The target was the ATP synthase epsilon chain of Idiomarina loihiensis: MATQTLNLDVVSAEDKLFSGVVQTVQVTGSEGELGIYPGHAPLLTKIKPGMVRYVSEAGDEELLYVAGGVLEVQPGHVIVLADVAVRGDELDLQEAEAAKKRAEEAIADSGSDVTYAEAIAELSRALAQIDIIRKLKR

The starting binder was an antibody Fv with these heavy and light chains: VH: EVQLVESGGGLVKPGGSLRLSCAASGYTVDDRPLHWVRQAPGKGLEWIGYIYASFGRIHYNEKFKTRFTISVDKAKNSAYLQMNSLRAEDTAVYYCTRGAGQRRILEYWGQGTLVTVSS VL: DIQMTQSPSSLSASVGDRVTITCRASEDIYDLLAWYQQKPGKVPKLLIYDASNLNTGVPSRFSGTGSGTDYTLTISSLQPEDVATYFCQQKVSRRLTFGQGTKLEIK

Predicted complex (target, then binder):
Amino acid sequence: MATQTLNLDVVSAEDKLFSGVVQTVQVTGSEGELGIYPGHAPLLTKIKPGMVRYVSEAGDEELLYVAGGVLEVQPGHVIVLADVAVRGDELDLQEAEAAKKRAEEAIADSGSDVTYAEAIAELSRALAQIDIIRKLKR
Amino acid sequence: EVQLVESGGGLVKPGGSLRLSCAASGYTVDDRPLHWVRQAPGKGLEWIGYIYASFGRIHYNEKFKTRFTISVDKAKNSAYLQMNSLRAEDTAVYYCTRGAGQRRILEYWGQGTLVTVSS
Amino acid sequence: DIQMTQSPSSLSASVGDRVTITCRASEDIYDLLAWYQQKPGKVPKLLIYDASNLNTGVPSRFSGTGSGTDYTLTISSLQPEDVATYFCQQKVSRRLTFGQGTKLEIK
């Protein structure tokens, strides 16, 4: 029996980062990790900065970073609408560590609830990128 | 089966230009980052840059950025390294290479093409 | 850029010896390190990826260890066919860098 599959689109404002047939999709949702399989019920939800992981038709695992956005699940089709999306192999540890350091400094210096919230969001994005880079080792 | 074949090397005078080709087979050349790496005689490996054509990404070692340009021709399933203002220290074997998946390990190497820059 | 420093730059050893080559990164590379073997007149060949995983077809006498900034390639019992130059490479940055190489000879 053939493995059941999904169509996946990962789209940002600037690009379609992936469009094709996949075996599985995993996405970081607002309430935790979501595994999307063929036959998954319809779903529309916000997603946090984090990973999109998919297994291609050839069996290769691919990782993407998304800076947040919306996940839409339809029968046989998954759409990730991201504000910003970057393929895992385009992330850079030196850049992500610098962003983390800037965010940590901004947290220490924040004088308002707004600047604090912005710094926490930046830290969350940097940590997500570092996590993805470490997972590319496998 | 993934294969990479370089061509276009040869003897060139200082100040000259040369375009190297990398013919890819067994995959579509713009689906993965394709790297250029060189090795001067008796020396180590030096990364030049890569192109990830499907996503419009090109990254260079700053040492080469002003003189070298990487490109892809999808129709010919090939990548190119345009080298300008060549110097004696650019004498090297030039490799194109591709990783397996996203891991930036350089598993697929061409045979290399020799560029000699000499008066 | 992340600088990779190999030691020694060359060595000679006898068949059967245990050989150790080290690689130090200028910052933590999270085990995202590859080792390559380049025999004279040949193209580089991947030996080890992610610091410790043997690539397919690599003899078990090769092993990799290390973490953080310090990594080691070991040949447990040197064979004549192991004459080569060995390179480490970090892959944590999209701007790849290689160690300068370690030339291994048989005495």
């Amino acid at each position: 029996m053939a493995t059941q599959t999904l169509n996946l689109d990962v789209v940002s404002a600037e690009d379609k980062l992936f469009s094709g047939v996949v075996q599985t999709v995993q996405v970081t949702g607002s309430e935790g990790e979501l595994g999307i399989y063929p036959g998954h019920a319809p779903l529309l939800t916000k997603i946090k900065p984090g990973m999109v992981r998919y297994v291609s038709e050839a069996g290769d695992e691919e990782l993407l970073y998304v800076a947040g956005g919306v996940l839409e699940v339809q029968p046989g089709h998954v759409i990730v609408l991201a504000d910003v999306a970057v393929r895992g192999d385009e992330l850079d540890l030196q850049e992500a560590e610098a962003a983390k350091k800037r965010a940590e400094e901004a947290i220490a210096d924040s004088g308002s609830d707004v600047t604090y919230a912005e710094a926490i969001a930046e830290l969350s994005r940097a940590l997500a990128q570092i996590d993805i880079i470490r997972k590319l080792k496998r | 089966e993934v294969q990479l074949v370089e061509s276009g090397g040869g003897l060139v005078k200082p100040g000259g230009s040369l375009r190297l080709s990398c013919a890819a087979s067994g995959y579509t050349v713009d689906d993965r980052p394709l790297h250029w790496v060189r090795q001067a005689p008796g020396k180590g490996l030096e990364w030049i840059g890569y192109i990830y054509a499907s996503f419009g990404r090109i990254h260079y070692n700053e040492k080469f950025k002003t003189r070298f340009t990487i490109s892809v021709d999808k129709a010919k399933n090939s990548a190119y390294l345009q080298m300008n203002s060549l110097r004696a220290e650019d004498t090297a074997v030039y490799y194109c290479t591709r990783g397996a998946g996203q891991r930036r390990i350089l598993e697929y190497w061409g045979q290399g093409t020799l560029v000699t820059v000499s008066s | 850029d992340i600088q990779m420093t190999q030691s020694p730059s060359s060595l000679s050893a006898s068949v059967g010896d245990r050989v150790t080559i080290t690689c130090r990164a200028s910052e933590d590379i999270y085990d995202l390190l590859a080792w390559y073997q380049q025999k004279p007149g040949k193209v580089p060949k991947l030996l080890i990826y992610d610091a410790s995983n043997l690539n397919t077809g690599v003899p078990s006498r090769f092993s990799g260890t290390g973490s953080g900034t310090d990594y080691t390639l070991t040949i447990s019992s040197l064979q004549p066919e192991d004459v080569a130059t060995y390179f480490c490479q970090q892959k944590v940055s999209r701007r790849l860098t290689f160690g300068q190489g370690t030339k291994l000879e048989i005495k």

The site centered on target Arg87 through Glu95, a largely acidic stretch, flanked by strand residues Leu17, Glu62 and Leu63 and by the tail, Leu136 to Arg138. The heavy chain faced the strands and target Arg87 to Leu91, the light chain covered target Asp92 to Glu95, and both reached the tail. Residues are numbered sequentially along each chain, without an antibody numbering scheme. All structures and binding outcomes here came from a structure prediction model, and none was measured experimentally.

The first design carried heavy V29I, at a CDR-H1 valine with no steady target contact. The model judged it more likely to bind, and it became the baseline. Ile29 made no steady contact either; elsewhere, light Ser93 gained packing against target Gln94 and heavy His59 lost its hydrogen bond to target Glu90. The larger side chain may have helped indirectly by settling the loop.

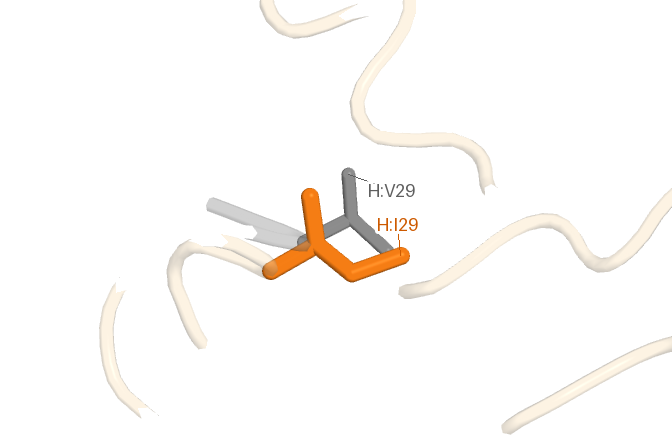
Heavy V29I, with no target residue near enough to draw; close-ups show old side chains in gray, new ones in orange and target residues in blue. Dashes in these pictures mark polar contacts in a single prediction; some don't hold up in repeat predictions, and the text doesn't count them.

Heavy R32G and Y50K came with light Y30R. Heavy Arg32 had formed a salt bridge with target Glu62, heavy Tyr50 had hydrogen-bonded to target Glu90, and light Tyr30 had rested on target Leu93 and Glu97. By the model, this design was far less likely to bind. It could not be placed reliably on the target, and the loss of the salt bridge or of either ring could have been responsible.

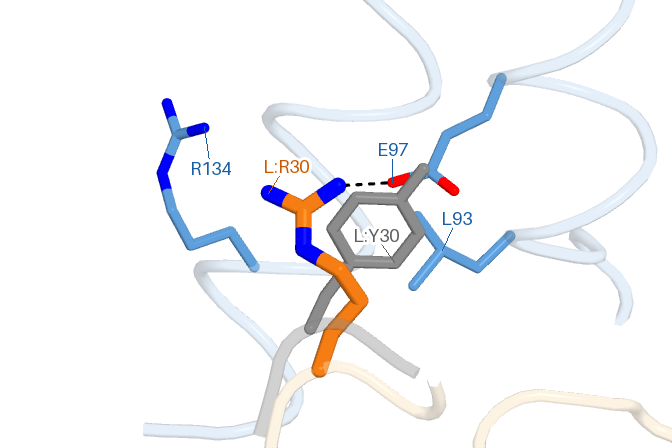
Light Y30R beside target Leu93, Glu97 and Arg134.

Heavy P33S replaced a CDR-H1 proline that lay against target Asp89. The predicted chance of binding fell sharply. No dependable pose emerged, perhaps because, with these neighbors, the loop relied on proline's rigidity or packing.

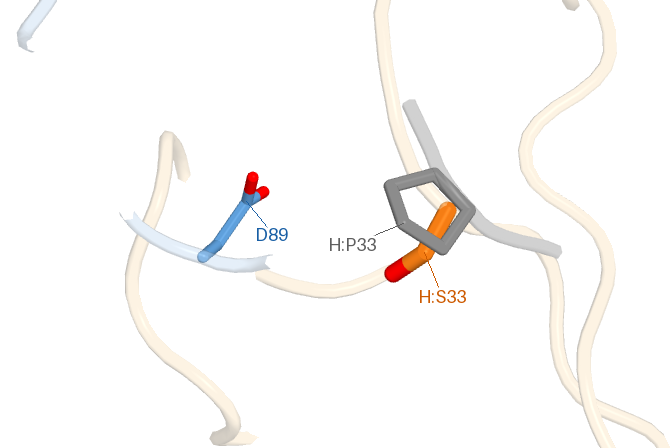
Heavy P33S beside target Asp89.

Another design joined heavy R32N to light Y30F and L32F. These altered the heavy-chain partner of target Glu62 and both CDR-L1 side chains on target Leu93, of which light Leu32 also touched target Lys137. Binding became much less likely in the model, and the pose was uncertain. Both designs lacking heavy Arg32 had now fared poorly, suggesting that its charge mattered, although both also changed light Tyr30.

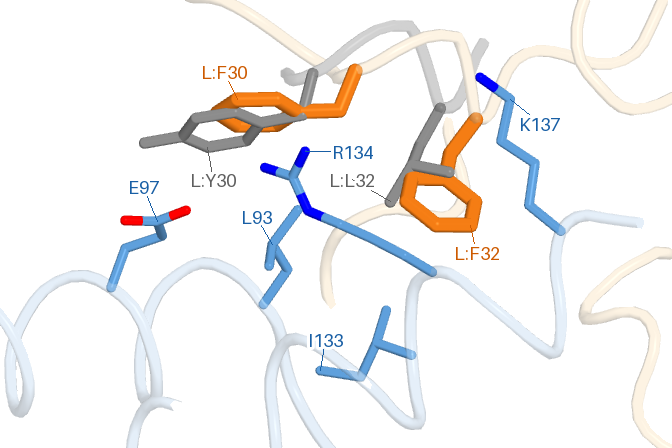
Light Y30F and L32F near target Leu93, Glu97 and Lys137.

Heavy Q102D was combined with light L32V and R94H. Heavy Gln102 had nestled among target Glu62, Asp89 and Leu136 and hydrogen-bonded to the Leu63 backbone. Light Leu32 had touched target Leu93 and Lys137, while light Arg94 had paired with target Glu95 and the Glu90 backbone. The model rated the design far less likely to bind and found no convincing placement. Adding an acid and removing a base plausibly suited this acidic surface poorly.

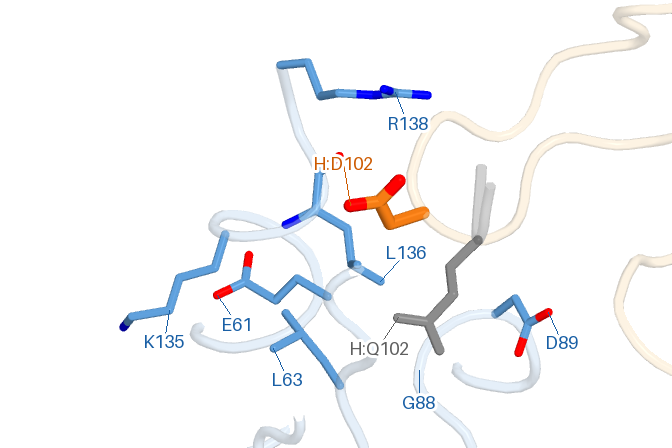
Heavy Q102D, laid onto the baseline's pose, near target Glu61, Leu63, Asp89 and Leu136.

Heavy Y52P and F55I accompanied light D50R. The two CDR-H2 rings had packed against target Arg87, with Tyr52 also reaching target Glu90 and Phe55 reaching target Lys16 and Leu17; light Asp50 had contacted target Lys137 and the Arg138 backbone. This combination was much less likely to bind, by the model. Its position was unresolved. Proline may have distorted the loop, or arginine may have been repelled by the basic tail.

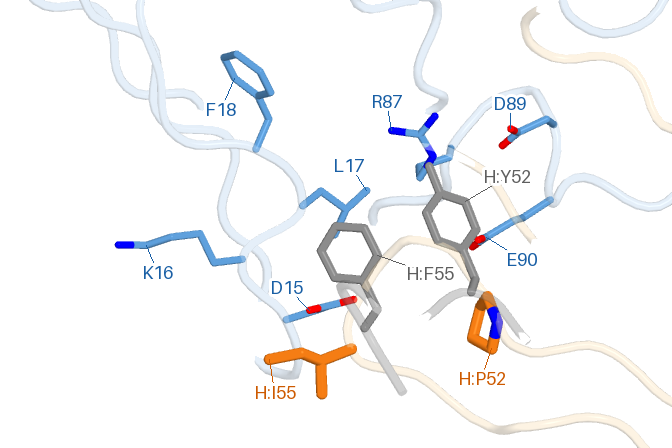
Heavy Y52P and F55I near target Leu17, Arg87 and Glu90.

Heavy F55S and Q102D, with light D50P, changed side chains that met target Leu17, Leu63 and Lys137, respectively. Again the modelled likelihood of binding dropped steeply, leaving no trustworthy pose. Serine would offer little nonpolar surface and aspartate would sit among target acids, but their effects could not be separated.

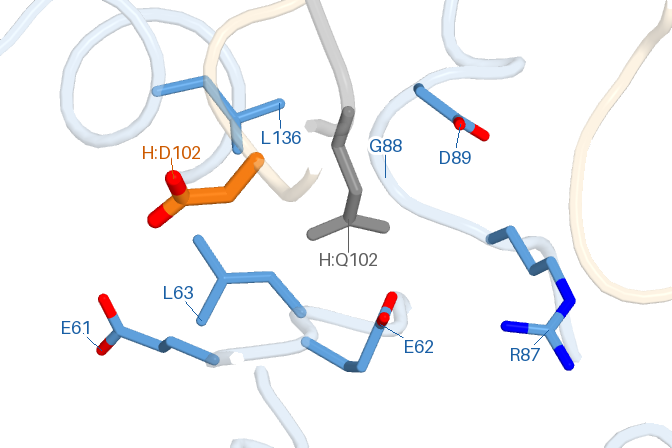
Heavy Q102D among target Glu62, Leu63, Asp89 and Leu136.

Light S93L replaced a CDR-L3 serine that hydrogen-bonded to target Asp92 and Gln94. That substitution alone made the design far less likely to bind in the model. No reliable complex was obtained. Leucine cannot make side-chain hydrogen bonds, and its bulk probably crowded the start of the target helix.

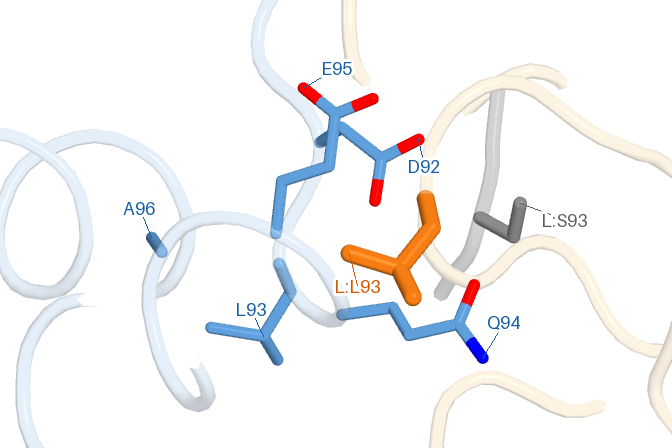
Light S93L, laid onto the baseline's pose, beside target Asp92, Gln94 and Glu95.

Light L32E put an acid where leucine had touched target Leu93 and Lys137. The model found this design more likely to bind, making it the new baseline. Glu32 kept both contacts and added a salt bridge to target Lys137, while light Val92 gained packing on target Gln94. Glutamate was apparently long enough to preserve the packing while complementing the lysine's charge.

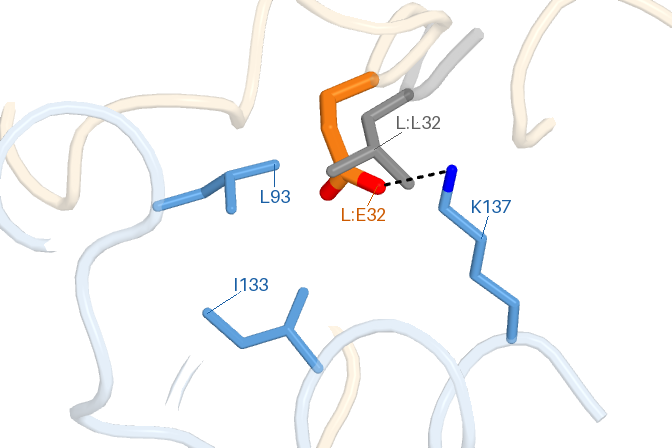
Light L32E with target Leu93, Ile133 and Lys137.

Heavy F55I returned alongside light D50Y and V92W. Heavy Phe55 had covered target Leu17 and Arg87, light Asp50 had touched target Lys137, and light Val92 had met target Leu93 and Gln94 through packing and backbone hydrogen bonds. Binding was predicted to be much less likely, with no settled pose. Tryptophan may have been too large for such a close approach, though the other substitutions could also have contributed.

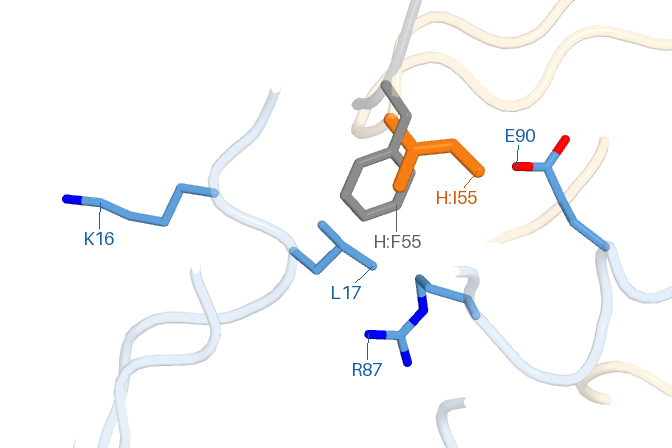
Heavy F55I, laid onto the baseline's pose, near target Leu17 and Arg87.

Heavy D31S and Y52V were tried together. Asp31 had no steady contact, whereas Tyr52 had hydrogen-bonded to target Arg87 and Asp89 and packed on Glu90. The pair was more likely to bind, by the model, and was carried forward. Ser31 made a backbone hydrogen bond to target Arg87, and Val52 kept the contact with target Glu90. Heavy Phe55 now reached target Leu64, and heavy Arg57 bonded to the target Ala85 backbone. The smaller residues perhaps let both loops sit closer; the tyrosine's hydrogen bonds were dispensable in this pairing.

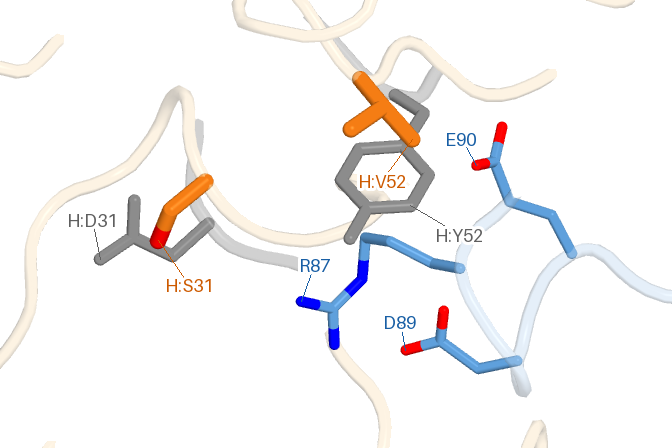
Heavy D31S and Y52V near target Arg87, Asp89 and Glu90.

Heavy T28N changed a CDR-H1 threonine with no steady contact. The model considered the design about as likely to bind as the baseline, which stayed in place. Asn28 also remained clear of the target, which probably explained the indifference.

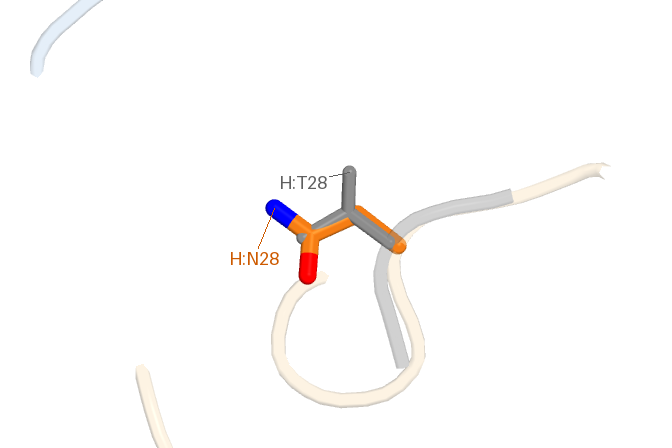
Heavy T28N, with no target residue near enough to draw.

Heavy R57Y replaced the arginine that paired with target Glu90 and bonded to the Ala85 backbone. The result was far less likely to bind, according to the model, which could not position it with confidence. Tyrosine presumably lacked the charge and flexibility to serve both partners.

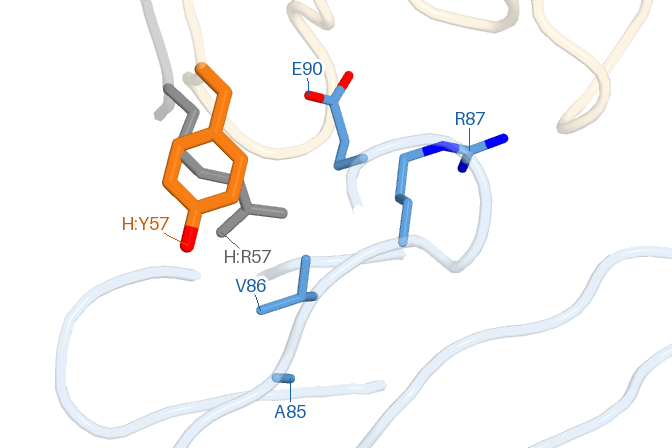
Heavy R57Y near target Ala85, Arg87 and Glu90.

Heavy R103L and R104K altered adjacent CDR-H3 arginines. Arg103 had bonded to the target Leu136 backbone and touched Lys137, and Arg104 had bonded to the backbones of target Asp89 and Leu91. Predicted binding became much less likely. Leu103 packed on target Asp89, Glu90 and Leu136, and Lys104 retained only the bond to target Leu91. A new salt bridge between light Glu32 and target Arg134 apparently could not make up for the lost backbone hydrogen bonds.

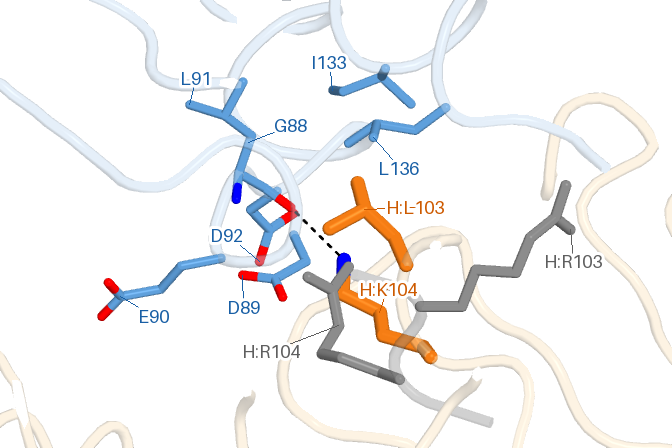
Heavy R103L and R104K near target Asp89, Leu91 and Leu136.

Heavy P33Y was paired with light D50P. Heavy Pro33 had rested on target Arg87 and Asp89, while light Asp50 only grazed target Lys137. The model scored the design as far less likely to bind. Heavy Tyr33 hydrogen-bonded to target Glu90 and light Pro50 touched target Lys137, but heavy Val52, Phe55 and Arg57 lost their contacts with target Glu90, Leu64 and Ala85, respectively. The bulky ring may have pushed CDR-H2 aside.

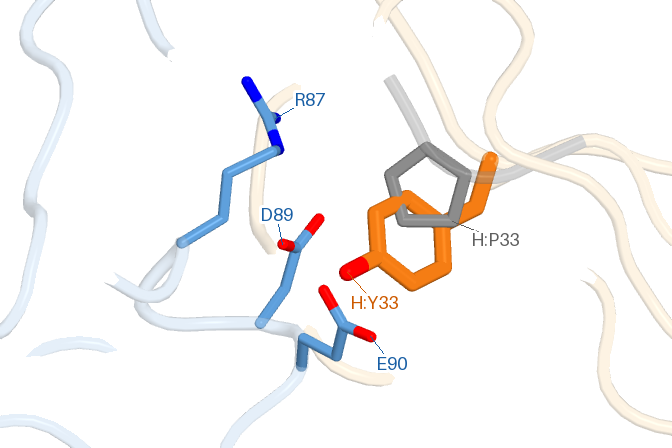
Heavy P33Y near target Arg87, Asp89 and Glu90.

Heavy P33S reappeared with heavy Y50F and light K91Y. Heavy Pro33 had touched target Arg87 and Asp89, heavy Tyr50 had packed on target Glu90, and light Lys91 had no steady contact. By the model, this design was more likely to bind, and it became the baseline. Heavy Ser33 and Phe50 only brushed target Asp89, light Tyr91 made no steady contact, and heavy Arg32 gained a salt bridge to target Asp60. These contacts did not clearly explain the gain. Since P33S alone had been harmful earlier, its effect seemed to depend on its surroundings.

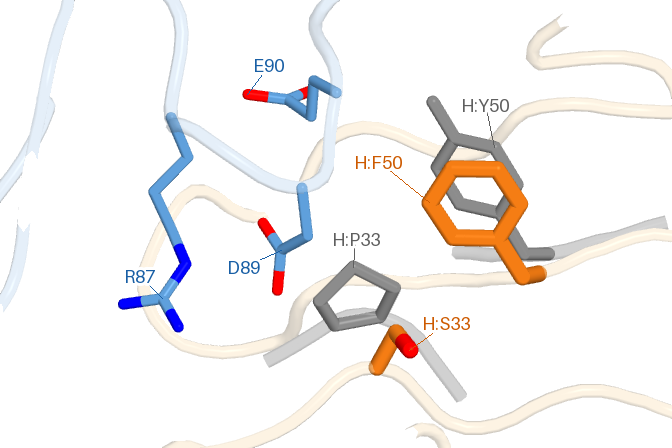
Heavy P33S and Y50F near target Arg87, Asp89 and Glu90.

That design was the best overall, and the model judged it far more likely to bind than the starting antibody. It carried heavy V29I, D31S, P33S, Y50F and Y52V, with light L32E and K91Y: VH: EVQLVESGGGLVKPGGSLRLSCAASGYTIDSRSLHWVRQAPGKGLEWIGFIVASFGRIHYNEKFKTRFTISVDKAKNSAYLQMNSLRAEDTAVYYCTRGAGQRRILEYWGQGTLVTVSS VL: DIQMTQSPSSLSASVGDRVTITCRASEDIYDELAWYQQKPGKVPKLLIYDASNLNTGVPSRFSGTGSGTDYTLTISSLQPEDVATYFCQQYVSRRLTFGQGTKLEIK

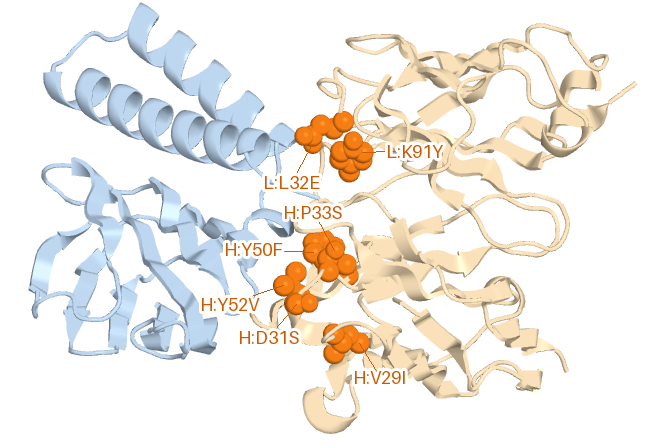
The final complex, with the target in pale blue, the binder in pale orange and the substituted side chains as orange spheres.

The predictions favored a binder that met the target's acids and exposed backbone with arginines: heavy Arg57 at Glu90, heavy Arg32 at Asp60 and Glu62, heavy Arg104 at Asp89 and Leu91, and light Arg94 at Glu95. Heavy Arg103 lay along the tail. Of these, only Arg57 was tested alone. The preferred design also kept aromatic rings at heavy 55 and light 30, over target Leu17 and Leu93, and neutral glutamine at heavy 102. Single substitutions supported a small hydrogen-bonding residue at light 93, isoleucine at heavy 29 and glutamate at light 32, although that glutamate's salt bridge to target Lys137 was absent from the final model. Smaller residues at heavy 31 and 52 were favored as a pair.

The predictions argued against removing the interface arginines or putting bulk at light 93. With less certainty, because the substitutions came in groups, they also disfavored an acid at heavy 102, a nonaromatic residue at heavy 55, and large rings at heavy 33 or light 92.